# Antibody Fv variants against Cx9C motif-containing protein 4

The target is the mitochondrial Cx9C motif-containing protein 4 of Ophiocordyceps australis: MTKDSPRSDVDAQPPCHPRACAIQNCLVSNNYNEAKCQAAVRALYDCCDAFYERYGNDASTPSCPMASLLQLKMRQLNKQN

The starting Fv has a heavy chain (HC) and a light chain (LC), each numbered sequentially: VH: EVQLVESGGGLIQPGGSLRLSCAASGFTFSDYAMSWVRQAPGKGLEWVSVIYLGGPTGYADSVKGRFTISRDNSKNTLYLQMSSLRAEDTAVYYCARTRRGYFLYWGQGTMVTVSS VL: DIQMTQSPFTLSASVGDRVTITCRASQSVDLFVNWYQQKPGKAPKLLIYATDNLHSGVPSRFSGSESGTDFTLTISSLQPEDFATYYCQQSFSSPWTFGQGTKVEIK

Backbone model:
Amino acid sequence: MTKDSPRSDVDAQPPCHPRACAIQNCLVSNNYNEAKCQAAVRALYDCCDAFYERYGNDASTPSCPMASLLQLKMRQLNKQN
Amino acid sequence: EVQLVESGGGLIQPGGSLRLSCAASGFTFSDYAMSWVRQAPGKGLEWVSVIYLGGPTGYADSVKGRFTISRDNSKNTLYLQMSSLRAEDTAVYYCARTRRGYFLYWGQGTMVTVSS
Amino acid sequence: DIQMTQSPFTLSASVGDRVTITCRASQSVDLFVNWYQQKPGKAPKLLIYATDNLHSGVPSRFSGSESGTDFTLTISSLQPEDFATYYCQQSFSSPWTFGQGTKVEIK
């Protein structure tokens, strides 16, 4: 099974909440240096992607940006890699 | 190079069953959602079904309860099990690599004809 | 379900013409409209995703735009290889639905 399971956290309450918490934990551990937390941010966006793929781009969860903003953010991350 | 190759189409009578396969290569199959999209002869495109990385599925209303999408990531293969086939299911069936509801790469399709 | 209505169904044009195809969504789809090109006997291929993003390898003469629920595909200077059928598709809400298609023919 998927051991990272960021996409499986779509089933959390609220959806994707553990991935949002992971970003905050990373920021605290790295003195709010956002550059060091890109992996945690990508994990959240992967979960949010699965959320919108399952429920449609018109759905919502407090853990995720709006679907149109998510698409922009993921494109930016993919170009960095 | 991304390749998707559908197979399993043919002529079948109404009420019959058929299983379509799509062999994938040129990418990490398990990282992508996959869909079936069909096109009746001389007609437009219709999304049929999607399967996501973790197993969740979606279906068009016209096929719910009759079609089952599945995947075998160890064989890089997507499947569509069709049952209770009707004349309106006659179409070319395309396998497509899917991203948030849009279809980046398509196979060449396999023809299913449902006729008495 | 969200209905996508394309116009025109058929369009006759000459090489070099500016071609515009319109797709109207029956309700808001945000920016989640995609465009595909299909030639006879071939599978469709993605041109534009999310209104105005060109897919990799698509020539810059193709562009997309929107106004409310009206979405437009434009070919700025039609080339011989552009004679094909074009489909819009909404990916905002399941079930994902296509327009009826627009066939672009040589005049």

All structures and all effects of sequence changes are inferred from computational prediction, not measured.

## LC CDR3 and the HC loops

The first mutant carries LC Phe92→Leu, at a CDR3 residue that rests against target loop residues Asn57 and Asp58. The predicted outcome is no real change in binding, so the starting design remains the current lead. The leucine only grazes target Ser68, but LC Phe32 gains contact with target Gln71 and LC Glu66 pairs with target Arg75. These gains may offset the lost packing.

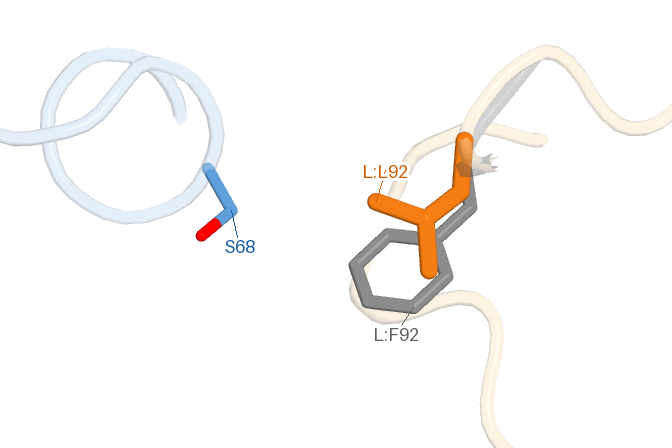
LC Phe92→Leu near target Ser68, with the earlier binder superimposed; close-ups show old side chains in gray, new ones in orange and target residues in blue. Only one of the repeated predictions is pictured each time, with dashes for its possible hydrogen bonds; the discussion ignores those that don't recur across predictions.

The next mutant combines HC Leu53→Tyr in CDR2 with HC Tyr102→Leu in CDR3. Leu53 lies against target Arg7, while Tyr102 has no stable target contact. Predicted binding is judged worse than that of the current lead. The Fv cannot be placed reliably on the target, and the effects of the two changes cannot be separated.

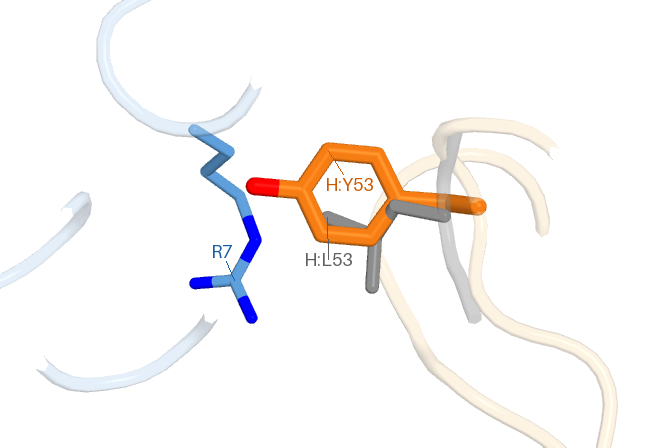
HC Leu53→Tyr beside target Arg7, with the mutant overlaid on the earlier pose.

HC Tyr102→Arg alters the same CDR3 tyrosine on its own. It is predicted to be detrimental to binding, and again no reliable binding mode emerges. Direct contacts do not explain this result. The tyrosine may support the CDR3 conformation or the pairing of the chains, which would fit both mutants that replace it.

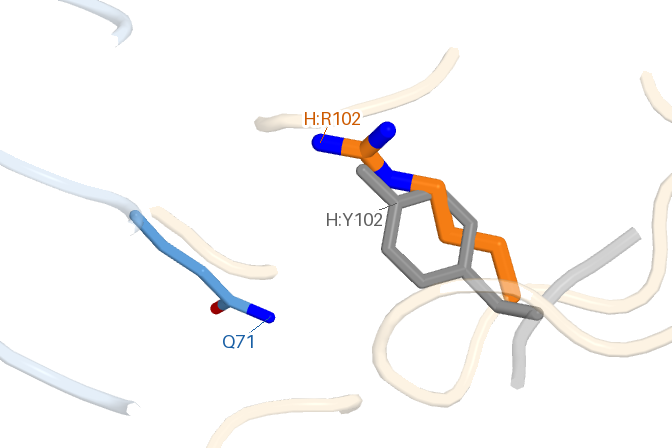
HC Tyr102→Arg near target Gln71.

## LC CDR2 and HC CDR1

LC Asn53→Glu replaces a CDR2 amide that hydrogen-bonds to target Arg75. After this change, the binder is expected to show a large gain in affinity, and the mutant becomes the current lead. The glutamate both lies against Arg75 and forms a salt bridge with it, while LC Leu31 gains contact with target Ser68. A longer, negatively charged side chain probably suits this arginine better than a short neutral one, outweighing a lost hydrogen bond from HC Arg100 to the target Ala67 backbone.

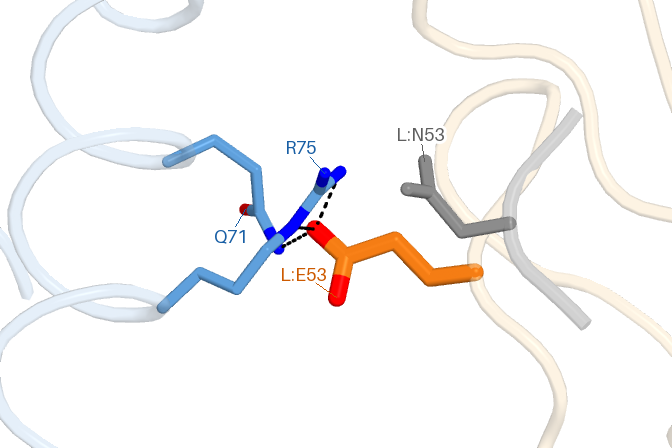
LC Asn53→Glu with target Gln71 and Arg75.

In the current lead, HC Asp31 of CDR1 hydrogen-bonds to the backbone of target Met1. The computed outcome of HC Asp31→Ser is essentially unchanged binding, and the change is not kept. Serine makes no lasting contact, and HC Tyr52 and Pro56 lose their packing on target Arg54. Chain termini are often mobile, so the bond to Met1 may be worth little.

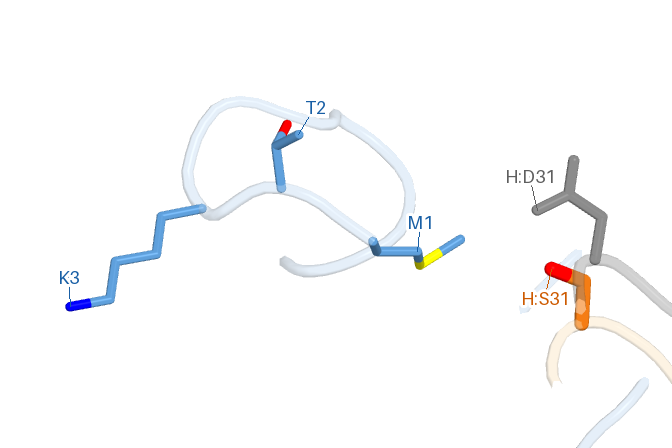
HC Asp31→Ser near target Met1, Thr2 and Lys3.

## The HC CDR3 arginines

HC Arg100→Asn shortens a residue with many partners. Arg100 forms a salt bridge with target Asp49, lies against target Tyr52 and Glu53, and hydrogen-bonds to target Glu53 and Asn57. The mutant's modelled binding is far worse than that of the current lead, and its position on the target is uncertain. Asparagine has neither the charge nor the reach of arginine, so it probably cannot link this acidic helix to the adjoining loop.

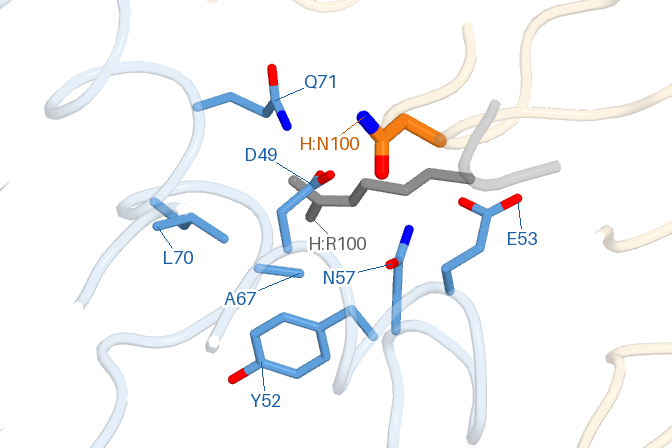
HC Arg100→Asn among target Asp49, Tyr52, Glu53, Asn57, Ala67, Leu70 and Gln71.

HC Arg99→Lys and HC Arg100→Lys together replace both CDR3 arginines that pair with target Asp49. The combination is predicted to be strongly detrimental to binding and yields no dependable complex. Lysine preserves the charge, so charge alone appears insufficient. The flat guanidinium group, with its several hydrogen-bond donors, probably matters at one or both positions.

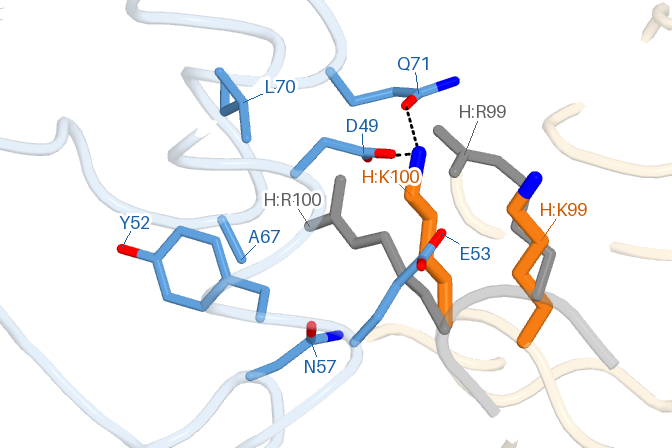
HC Arg99→Lys and Arg100→Lys with target Asp49, Tyr52, Glu53, Asn57, Ala67, Leu70 and Gln71.

## LC CDR1 and the CDR3 loops

LC Phe32→Gly removes a CDR1 ring that sits against target Asn57, Ala67 and Ser68. The binder is then expected to show a large loss in affinity. Glycine makes no stable contact, and the Fv shifts on the target. HC Tyr52 moves from target Arg54 to target Tyr55 and Gly56, HC Pro56 leaves Arg54, and HC Arg100 loses its packing on target Tyr52. The ring thus appears to help position both chains.

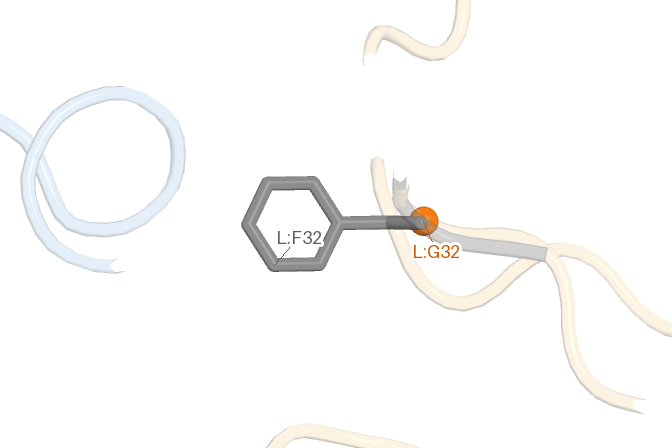
LC Phe32→Gly with the earlier binder superimposed; no target residue is near enough to be drawn.

LC Phe32→Met puts a flexible hydrophobic side chain at the same site. The predicted outcome is a large loss of binding. Of the three original partners, methionine keeps only target Ser68, and the HC contacts rearrange as they do with glycine. Hydrophobicity alone seems inadequate here, and a broad, rigid ring is probably needed to span the target loop and helix.

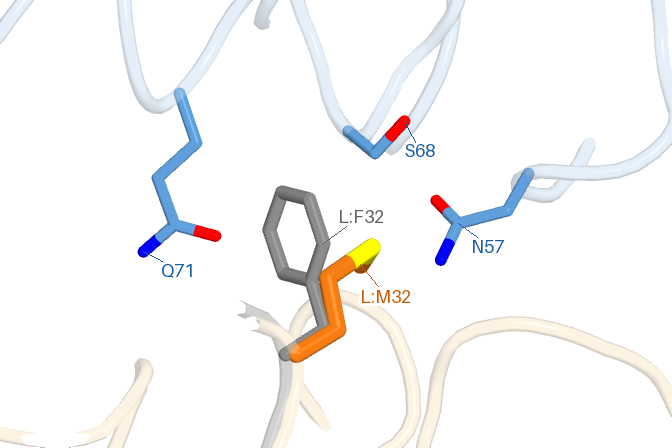
LC Phe32→Met near target Asn57, Ser68 and Gln71, with the earlier binder superimposed.

LC Leu31→Phe enlarges the neighboring residue, which touches target Ser68. Predicted binding is judged far worse than that of the current lead. The ring lies against target Gln71, Leu72 and Arg75 instead, and the Fv shifts with the same HC rearrangement. The added bulk probably displaces the binder, so new local contacts come at the expense of the overall fit.

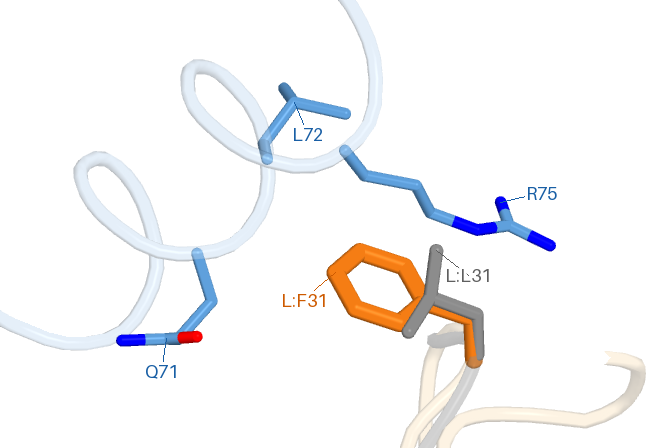
LC Leu31→Phe with target Gln71, Leu72 and Arg75, with the earlier binder superimposed.

HC Thr98→His and LC Ser91→Asn alter both CDR3 loops at once. Thr98 only brushes target Glu53, and Ser91 makes a backbone hydrogen bond with target Asn57. The pair is predicted to be detrimental to binding. His98 gains a hydrogen bond to Glu53 and Asn91 retains the bond to Asn57, so the contacts do not account for the decline, and neither change can be singled out.

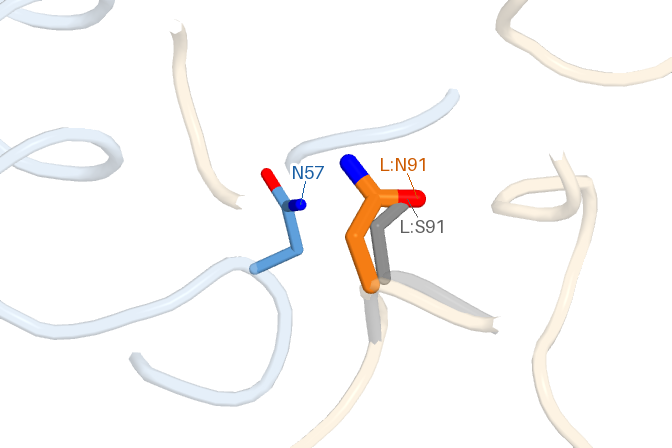
LC Ser91→Asn beside target Asn57.

LC Leu31→Phe is next combined with LC Phe92→Asp. Leu31 touches target Ser68, while Phe92 rests on target Asn57 and Asp58 and shares a main-chain hydrogen bond with the latter. The modelled affinity falls far below that of the current lead. Phe31 again meets target Gln71, Leu72 and Arg75, Asp92 holds no stable contact, and the Fv shifts. An acid near Asp58 may be repelled, but Leu31→Phe alone already gives a large predicted loss, so the aspartate's share is unclear.

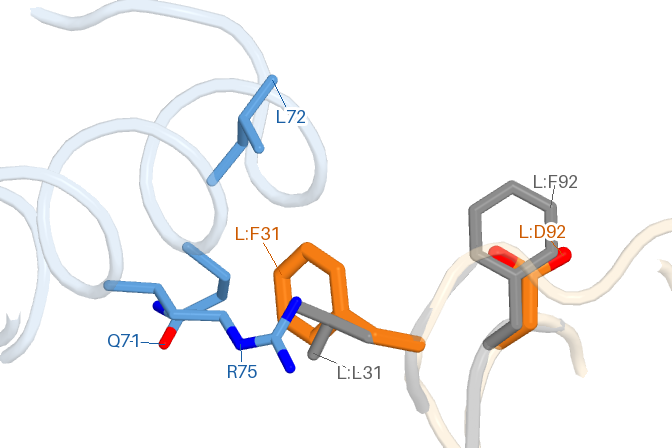
LC Leu31→Phe and Phe92→Asp with target Gln71, Leu72 and Arg75, with the earlier binder superimposed.

## HC CDR1 and the CDR2 loops

HC Asp31→Gln returns to the residue that bonds to the target Met1 backbone. The computed outcome is no appreciable change in binding, and the aspartate stays. Like serine, glutamine forms no persistent contact, which supports the view that this side chain contributes little.

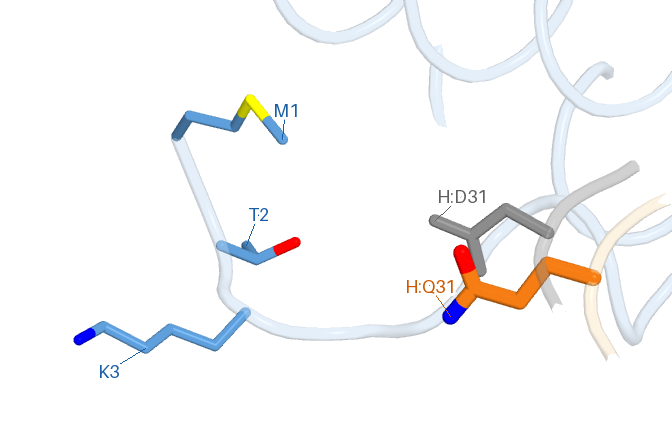
HC Asp31→Gln near target Met1, Thr2 and Lys3.

HC Tyr52→Arg replaces a CDR2 ring that lies against target Glu53 and Arg54. Predicted binding is judged better, and this mutant becomes the current lead. The arginine keeps the packing on Arg54 and hydrogen-bonds to the Glu53 backbone, while HC Arg99 gains a salt bridge with Glu53. Carbonyl groups at the end of a helix often lack partners, which may make a long, positively charged donor favorable here.

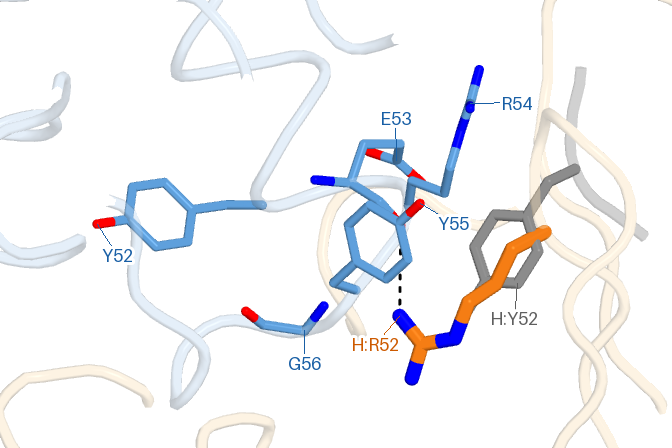
HC Tyr52→Arg with target Tyr52, Glu53, Arg54, Tyr55 and Gly56.

LC Ala50→Ser adds a hydroxyl to a CDR2 residue that touches target Gln71. The change is predicted to be neutral for binding and is not carried forward. Serine hydrogen-bonds to Gln71, but target Arg75 loses a salt bridge with LC Asp52 and its packing with LC Glu53. The gain and the losses may roughly cancel.

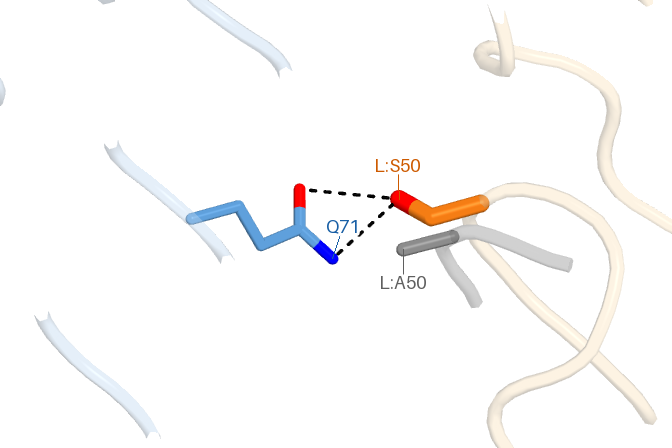
LC Ala50→Ser beside target Gln71.

HC Leu53→Trp and HC Pro56→Val both lie in CDR2. In the current lead, Leu53 makes a backbone hydrogen bond with target Arg54, and Pro56 rests against the same residue. After these changes, the binder is expected to show a gain in affinity, and both are kept. Trp53 spreads across target Arg7, Val10, Ala50, Glu53 and Arg54 and hydrogen-bonds to the Ala50 backbone, while Val56 maintains contact with Arg54. HC Arg52 moves its hydrogen bond to the Arg54 backbone, HC Asp31 gains a backbone bond with Arg7, and HC Arg99 no longer sits near the like charge of Arg7. The indole's fit between two helices is a plausible cause, although neither change is tested alone.

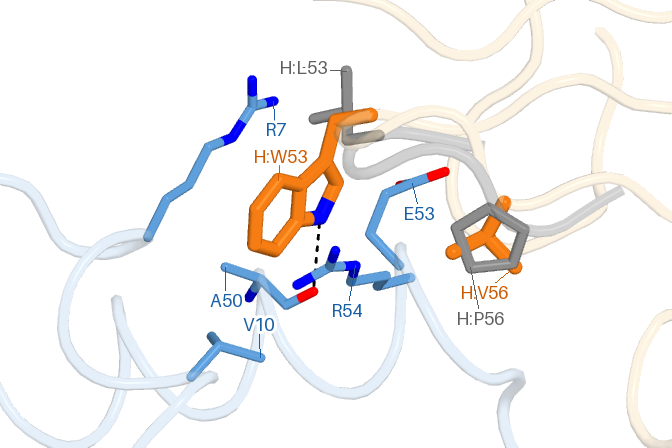
HC Leu53→Trp and Pro56→Val with target Arg7, Val10, Ala50, Glu53 and Arg54.

## The resulting interface

The best design carries LC Asn53→Glu, HC Tyr52→Arg, HC Leu53→Trp and HC Pro56→Val. Its interface is modelled with confidence, and it is predicted to bind far better than the starting Fv.

Its sequence is: VH: EVQLVESGGGLIQPGGSLRLSCAASGFTFSDYAMSWVRQAPGKGLEWVSVIRWGGVTGYADSVKGRFTISRDNSKNTLYLQMSSLRAEDTAVYYCARTRRGYFLYWGQGTMVTVSS VL: DIQMTQSPFTLSASVGDRVTITCRASQSVDLFVNWYQQKPGKAPKLLIYATDELHSGVPSRFSGSESGTDFTLTISSLQPEDFATYYCQQSFSSPWTFGQGTKVEIK

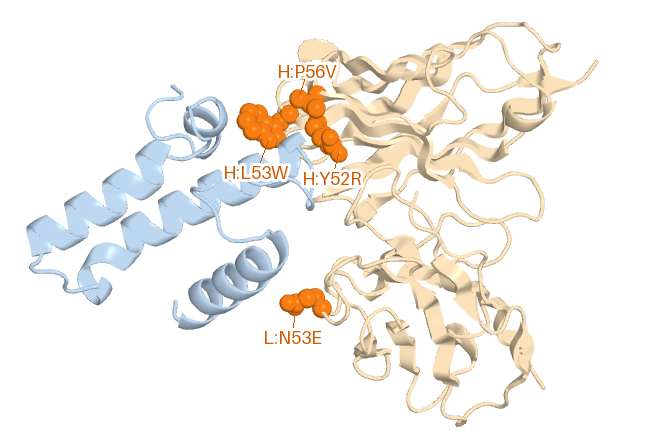
The final complex, with the target in pale blue, the binder in pale orange and side chains that differ from the start as orange spheres.

The predictions favor arginines at HC 99 and 100 facing target Asp49 and Glu53, and a glutamate at LC 53 facing target Arg75. They favor phenylalanine at LC 32 across target Asn57, Ala67 and Ser68, with leucine beside it at LC 31. Around target Arg54, they favor arginine at HC 52 and, as a pair, tryptophan at HC 53 and valine at HC 56. LC Ser91, Phe92 and Ser93 complete the interface along target Asn57 and Asp58.

Serine or glutamine at HC 31, serine at LC 50 and leucine at LC 92 appear tolerated but bring no predicted benefit. The predictions argue against shortening HC Arg100, exchanging both CDR3 arginines for lysine, removing the LC Phe32 ring or placing a ring at LC 31. They also favor retaining HC Tyr102, even though it has no stable contact with the target.